# Redesigning a nanobody against a Coriobacteriales PIN domain-containing protein

Target sequence: MPQPSRVLLDTNVWLDAFDGARPRSRAANELIDACVRKGIELLYAVGTAKDVYYLVSASLKRQARAAGETLSEGQARAASAYAAACVANMDEIATAVGADSSDVWLARKYQRIHEDFEDCLVLAAARRAKVDFLVTSDDALLRHAPVAALSVDDFLALVGE

Starting nanobody (numbered sequentially along the chain): EVQLVESGGGLVQPGGSLRLSCAASGRTFSRYTMAWFRQAPGQEREFVAGIDRSGDETLYADSVRGRFTNSRDNSKNTLYLQMNSLRAEDTAVYYCAATRVDSWAAVDEPLAYHYWGQGTLVTVSS

Predicted starting complex, target first:
Amino acid sequence: MPQPSRVLLDTNVWLDAFDGARPRSRAANELIDACVRKGIELLYAVGTAKDVYYLVSASLKRQARAAGETLSEGQARAASAYAAACVANMDEIATAVGADSSDVWLARKYQRIHEDFEDCLVLAAARRAKVDFLVTSDDALLRHAPVAALSVDDFLALVGE
Amino acid sequence: EVQLVESGGGLVQPGGSLRLSCAASGRTFSRYTMAWFRQAPGQEREFVAGIDRSGDETLYADSVRGRFTNSRDNSKNTLYLQMNSLRAEDTAVYYCAATRVDSWAAVDEPLAYHYWGQGTLVTVSS
Repeated sequence: MPQPSRVLLDTNVWLDAFDGARPRSRAANELIDACVRKGIELLYAVGTAKDVYYLVSASLKRQARAAGETLSEGQARAASAYAAACVANMDEIATAVGADSSDVWLARKYQRIHEDFEDCLVLAAARRAKVDFLVTSDDALLRHAPVAALSVDDFLALVGE
Repeated sequence: EVQLVESGGGLVQPGGSLRLSCAASGRTFSRYTMAWFRQAPGQEREFVAGIDRSGDETLYADSVRGRFTNSRDNSKNTLYLQMNSLRAEDTAVYYCAATRVDSWAAVDEPLAYHYWGQGTLVTVSS
């Protein structure tokens, strides 16, 4: 099988990459670093950048609250700054796939087979960009996605990592 | 695969010095922000020192400022921690850590680091 040239990572793979407390964080980063090293184009649905920003920030704020009873202004600013740096890293190493009303229409159609609308927007992006693979840890997408889908570990095995 | 291997730990008397090294495998060492963390038995992992991709800027925990020097040699893929004026409270396992994300705001946050070494033990005792 030839080496893939274009791969789209779903939102949770990016979240795994940017949050070291998540159990798949090392594997997600090994995948990203391998793609950069091998010249495999990394893609993301444009909306994923918004999700990364807010969810990474929320994760840091949640951890700060667990260490104490309240969140300081300094802790809130640090969480936002880190989330912004994560999005900046995505811009440095990957390409956003844009969307218009046809992607929203297609995502609504995909909801008939996969209920999560945000995942369906990711599927629409994967189709628009004609990716070789979608990388996801979602079992339903791995079984039933209308695009070729691999787990992080299966993608790493495919490219000889 | 990125691997980080610490070395240079050992037993030293109070007031003594040690130099820790962290050897990194892989071609992208210069793209990583790096840090040292430490963990004493029964304690949470604690930030010690951070250094940016080029080695031009460093940040230190208050407890080590003025005594420890963090540096890197990107041509050798190696991070260093020179520890002087060592005290009993410096006793811990020292870890190096690496992240691709260039964020000075989170340099002291363990969750910001994706790659970790196995640790090297430093014991400061009479």

All structures and binding changes described here were computed, and none was confirmed by measurement.

## Round 1: R53H, R100W, Y115D

The binder's Arg53 (CDR2) formed a salt bridge with target Glu92. In CDR3, Arg100 and Tyr115 both engaged target Asn29 and Asp33, and Arg100 also reached Ile32, Asn89 and Ile93.

According to the prediction, these substitutions made the binder far worse at holding the target. No reliable pose emerged. Removing two positive charges and adding a negative one probably suited the acidic partners poorly.

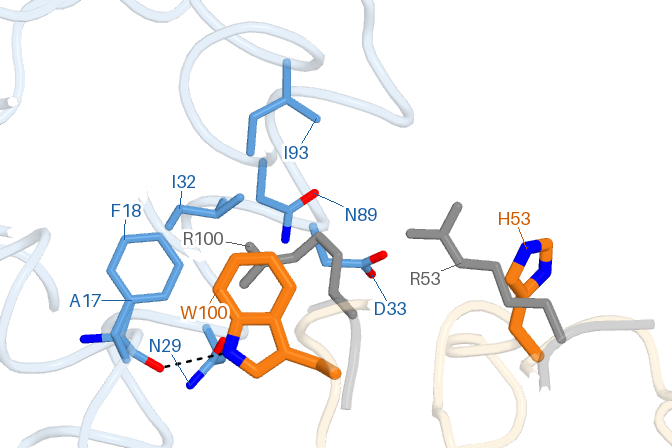
R100W and R53H with target Asn29, Asp33 and Asn89; old side chains are gray, new ones orange and target residues blue. Each close-up shows one of several predicted models, with close polar atoms joined by dashes; the description keeps to bonds found in a majority of the models.

## Round 2: R31S, V101I, W104M

The binder's Arg31 (CDR1) grazed target Glu92. In CDR3, Val101 sat against target Phe18, Tyr82, Ala85 and Cys86, while Trp104 had no lasting contact.

Predicted binding was about level with the starting design, which remained the current lead. Ile101 additionally reached target Asn89, while Ser31 and Met104 made no stable contact. Loss of the Arg53 salt bridge may have offset any benefit.

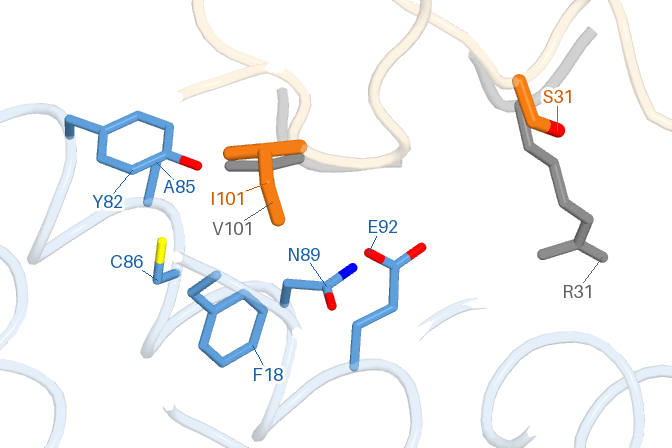
V101I and R31S with target Phe18, Tyr82, Asn89 and Glu92.

## Round 3: Y32R, R100T, D102F

The binder's Tyr32 (CDR1) hydrogen-bonded to target Asp33, which also paired with Arg100. Asp102 (CDR3) brushed target Ala85.

Modelled binding went down sharply, and the binder could not be placed with confidence. Threonine is probably too short to replace arginine's reach across the target helices.

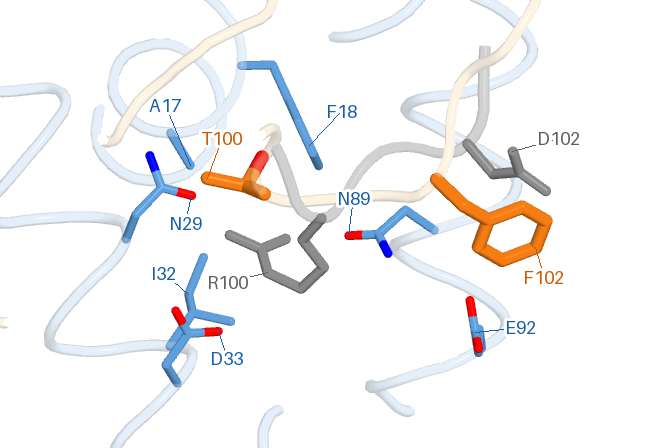
R100T and D102F, overlaid on the earlier pose, with target Asn29, Asp33 and Asn89.

## Round 4: E109M, H114V

In CDR3, the binder's Glu109 lay against target Leu60. His114 touched target Ala17 and Asn29, hydrogen-bonding to the Ala17 backbone.

The bottom line was improved predicted binding, and this pair entered the current lead. Met109 kept the Leu60 contact, and Val114 settled against target Ser25, Arg26 and Asn29. Removing a charge beside a leucine may have helped, though neither substitution was tested alone.

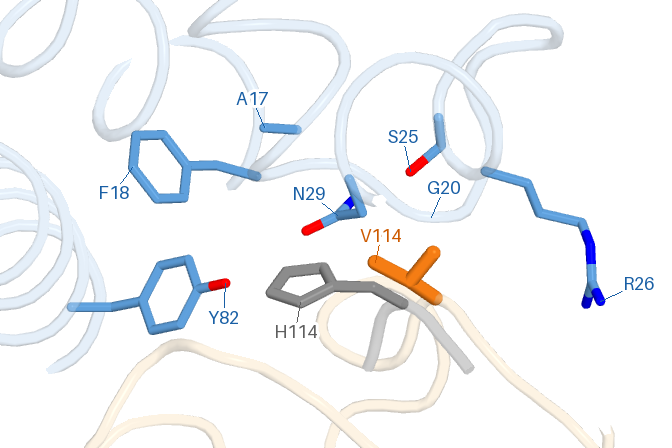
H114V with target Ala17, Ser25, Arg26 and Asn29.

## Round 5: R27T, V101Y, S103W

The binder's Arg27 (CDR1) rested against the like-charged target Arg37. Val101 occupied the patch around target Phe18 and Tyr82, and Ser103 (CDR3) skimmed Ala81 and Ala85.

The computed effect was strongly unfavorable, with no dependable pose. Two large rings probably crowded the helix carrying Tyr82 and Ala85.

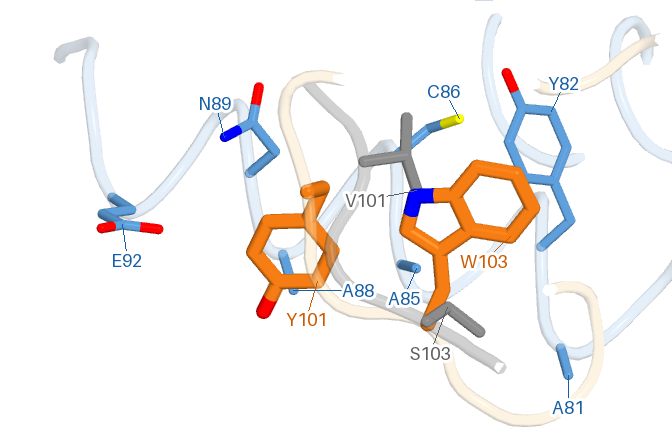
V101Y and S103W with target Ala81, Tyr82, Ala85 and Cys86.

## Round 6: R27Y, V101I, M109H

The binder's Arg27 still faced target Arg37, Val101 the largely hydrophobic Phe18 patch, and Met109 Leu60.

The model had this variant holding the target better, and it became the current lead. Tyr27 lightly touched target Asp33, Ile101 added Asn89, and His109 stayed on Leu60. The binder's Tyr115 gained hydrogen bonds to Asp33 and the backbone of Asn29 and Glu30. Relief of arginine–arginine repulsion plausibly contributed; V101I had brought no net gain in different company in round 2.

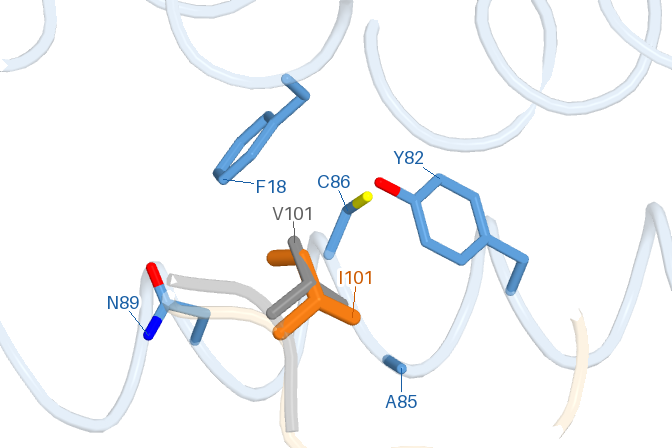
V101I with target Phe18, Tyr82, Ala85, Cys86 and Asn89.

## Round 7: R31S, S103L, Y113M

The binder's Arg31 now formed a salt bridge with target Glu92. Ser103 skimmed target Ala81 and Ala85, and Tyr113 (CDR3) grazed Gly20.

The result was a predicted gain over the current lead, and all three were carried forward. Ser31 and Leu103 made no lasting contact, and Met113 only grazed Gly20, so their own contacts do not explain it. CDR3 may have settled differently: His109 gained target Ala78 and Tyr82, including a hydrogen bond to the Ala78 backbone, as Ala105 lost its contacts there.

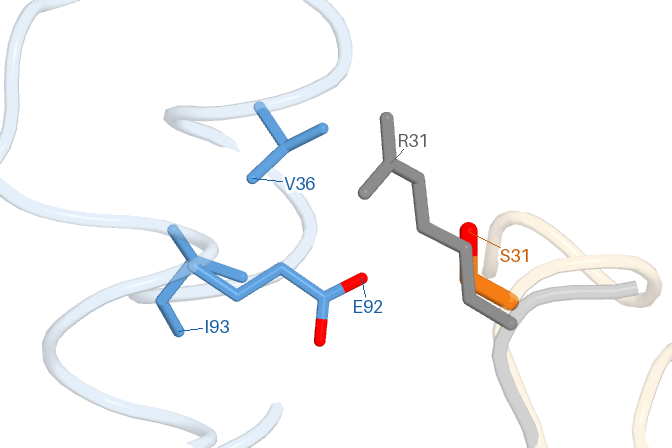
R31S with target Val36, Glu92 and Ile93.

## Round 8: R53K, I101W, A112M

The binder's Arg53 paired with target Glu92, while Ile101 and Ala112 (CDR3) both leaned on target Tyr82.

Expected binding fell steeply, and no trustworthy pose was found. Lysine preserves the charge, so excess bulk around Tyr82 seems the likelier cause, echoing round 5.

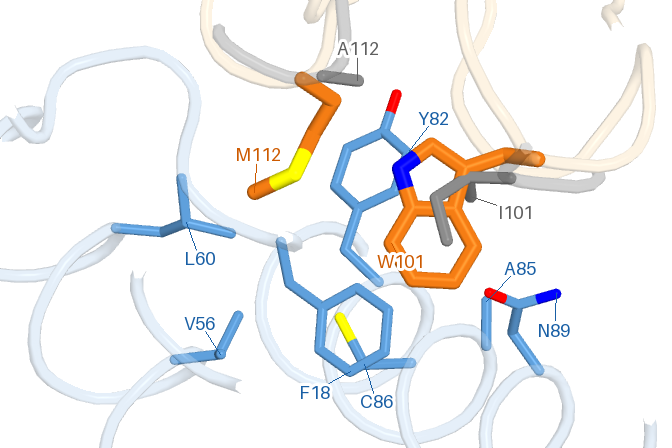
I101W and A112M with target Phe18, Leu60, Tyr82 and Cys86.

## Round 9: G26Y, I101T, A106S

The binder's Gly26 (CDR1) made a backbone hydrogen bond to target Arg37. Ile101 covered the Phe18 patch out to Asn89, and Ala106 (CDR3) brushed target Tyr82.

On balance, predicted binding was poorer. Tyr26 lost the hydrogen bond, Thr101 no longer reached Asn89, and Ser106 still only brushed Tyr82. Glycine may permit a backbone shape that tyrosine resists, and threonine's hydroxyl probably suits the greasy patch less well.

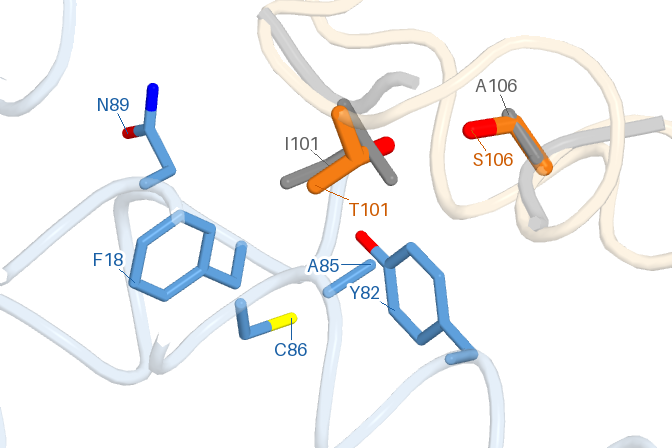
I101T and A106S with target Phe18, Tyr82 and Asn89.

## Round 10: Y27W, V114G, Y115F

The binder's Tyr27 lay on target Asp33, and Val114 on Asn29. Tyr115 hydrogen-bonded to Asp33 and the backbone of Asn29 and Glu30.

The modelled effect was unfavorable. Trp27 and Gly114 made only glancing contacts. Phe115 still rested on the helix but, lacking a hydroxyl, made none of those hydrogen bonds, a likely part of the cost.

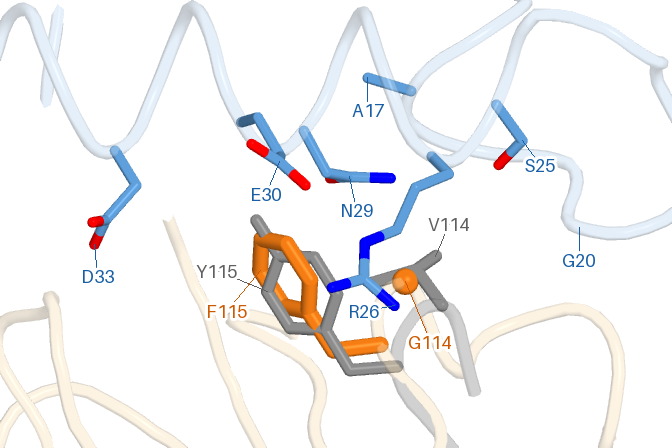
Y115F and V114G with target Arg26, Asn29, Glu30 and Asp33.

## Round 11: D108N, H109A, V114G

The binder's Asp108 (CDR3) grazed target Ala78. His109 spanned target Leu60, Ala78 and Tyr82, and Val114 touched Asn29.

According to the prediction, this variant held the target far less well. Asn108 still grazed Ala78, Ala109 kept only Tyr82, and Gly114 scarcely touched the target. Trimming two side chains probably sacrificed close packing, along with histidine's hydrogen bond.

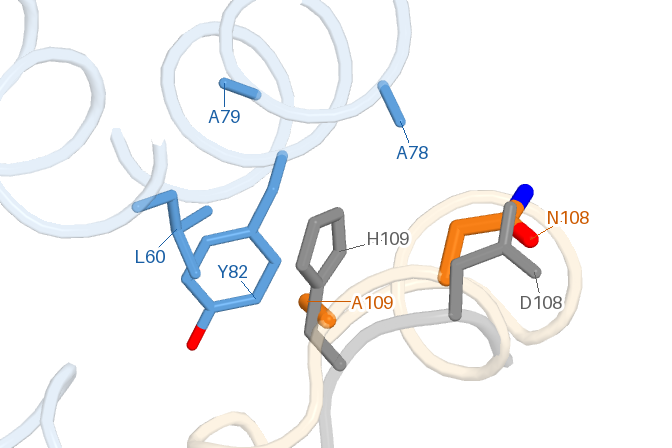
H109A and D108N with target Leu60, Ala78 and Tyr82.

## Round 12: Y27F, Y32L, R100I

The binder's Tyr27 and Tyr32 both contacted target Asp33, Tyr32 through a hydrogen bond. Arg100 hydrogen-bonded to target Asn29 and Asn89.

Computed binding showed a large loss relative to the current lead, and the pose was uncertain. None of the new side chains can donate a hydrogen bond, which probably left this polar surface unsatisfied.

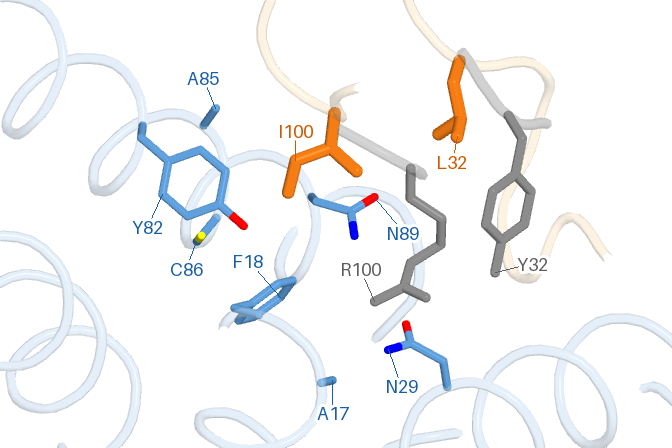
R100I and Y32L with target Phe18, Asn29 and Asn89.

## Round 13: H109W, L111N, A112F

The binder's His109, Leu111 and Ala112, all in CDR3, shared target Tyr82. Leu111 also touched target Asp19 and Leu60 and made a backbone-to-backbone hydrogen bond with Gly20.

Predicted binding went down. Trp109 kept histidine's contacts and added target Ala79, and Phe112 spread to Asp19 and Leu60. Asn111, however, lost leucine's packing and the Gly20 bond, which the larger rings apparently could not make up for.

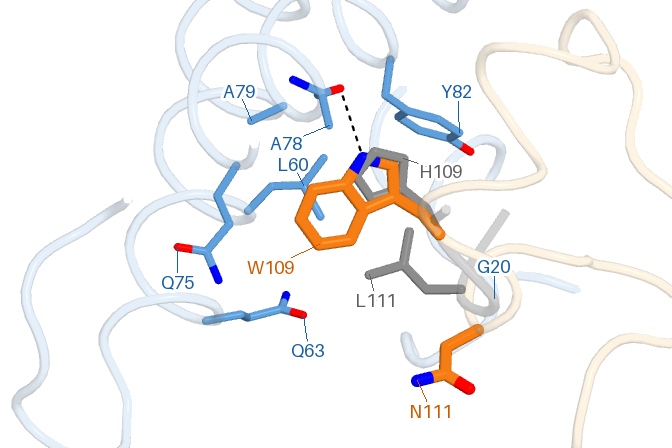
H109W and L111N with target Gly20, Leu60, Ala78 and Tyr82.

## Round 14: R100Y, D108V, A112D

The binder's Arg100 linked target Asn29 and Asn89, Asp108 grazed Ala78, and Ala112 sat against Tyr82.

The upshot was much poorer predicted binding, without a credible pose, as with every variant lacking Arg100. Placing a carboxylate against the Tyr82 ring may have added to the penalty.

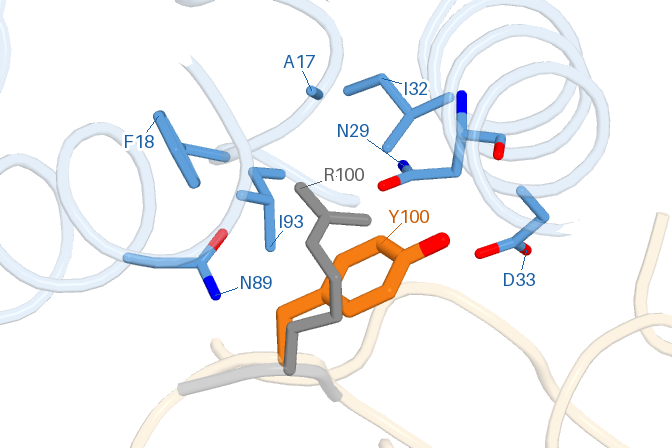
R100Y, overlaid on the earlier pose, with target Asn29, Ile32, Asp33 and Asn89.

## Round 15: Y32I, L111Q, Y115W

The binder's Tyr32 and Tyr115 both hydrogen-bonded to target Asp33, while Leu111 nestled among target Asp19, Leu60 and Tyr82.

The modelled effect was highly unfavorable. Gln111 kept the Gly20 bond and added hydrogen bonds to target Asp19 and Gln63, but lost Tyr82. Ile32 lost contact, and Trp115 retained only Asn29. Stripping both hydroxyls from Asp33 probably outweighed the new bonds.

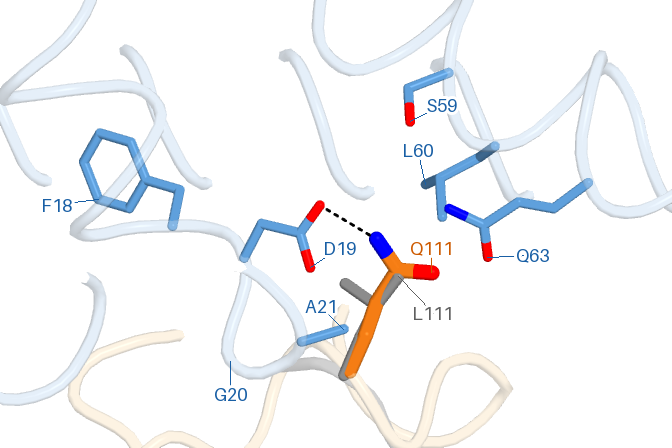
L111Q with target Asp19, Gly20, Leu60 and Gln63.

## Round 16: E57D, M113Y, V114H

The binder's Glu57 (CDR2) had no stable contact, Met113 grazed target Gly20, and Val114 touched Asn29. The latter two substitutions restored starting residues.

The prediction made this variant far worse at holding the target. The substituted positions kept the same contacts, but His109 lost target Leu60 and its hydrogen bond to Ala78. This mirrored round 7, suggesting that positions 113 and 114 influence how CDR3 sits.

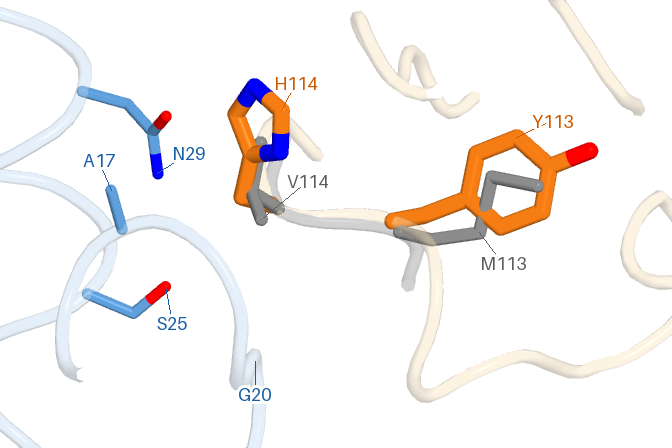
V114H and M113Y with target Ala17, Gly20, Ser25 and Asn29.

## The resulting design

The best design came from round 7 and carried R27Y, R31S, V101I, S103L, E109H, Y113M and H114V. It was predicted to bind far better than the start, with a confidently modelled interface.

Final sequence: EVQLVESGGGLVQPGGSLRLSCAASGYTFSSYTMAWFRQAPGQEREFVAGIDRSGDETLYADSVRGRFTNSRDNSKNTLYLQMNSLRAEDTAVYYCAATRIDLWAAVDHPLAMVYWGQGTLVTVSS

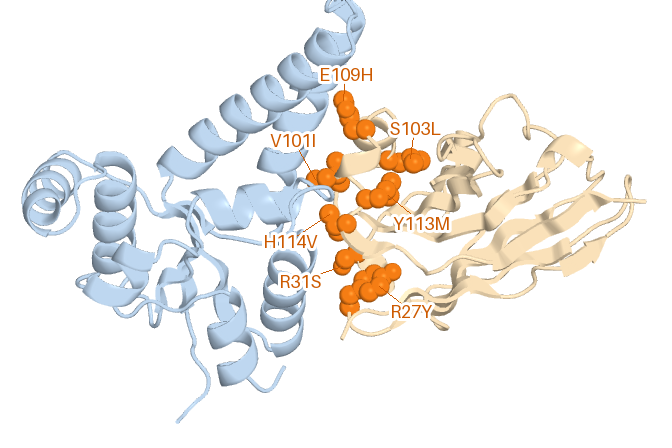
The final complex, with the target pale blue, the binder pale orange and side chains that differ from the start as orange spheres.

## What this target wants from a binder

Substitutions were always tested together, so these preferences are inferences. On the polar side, the predictions favored binder Arg100 between target Asn29 and Asn89, with Tyr32 and Tyr115 offering hydroxyls to Asp33. The best design also kept Gly26 at target Arg37 and Arg53 at Glu92, with an uncharged residue at 27.

Around target Phe18, Leu60 and Tyr82, the predictions favored moderately sized binder side chains: isoleucine or valine at 101, histidine at 109, leucine at 111 and alanine at 112. Met113 and Val114 appeared to support that arrangement.

The models argued against replacing Arg100, removing the hydroxyls at 32 and 115, and introducing large rings at 101, polar residues at 111 or glycine at 114.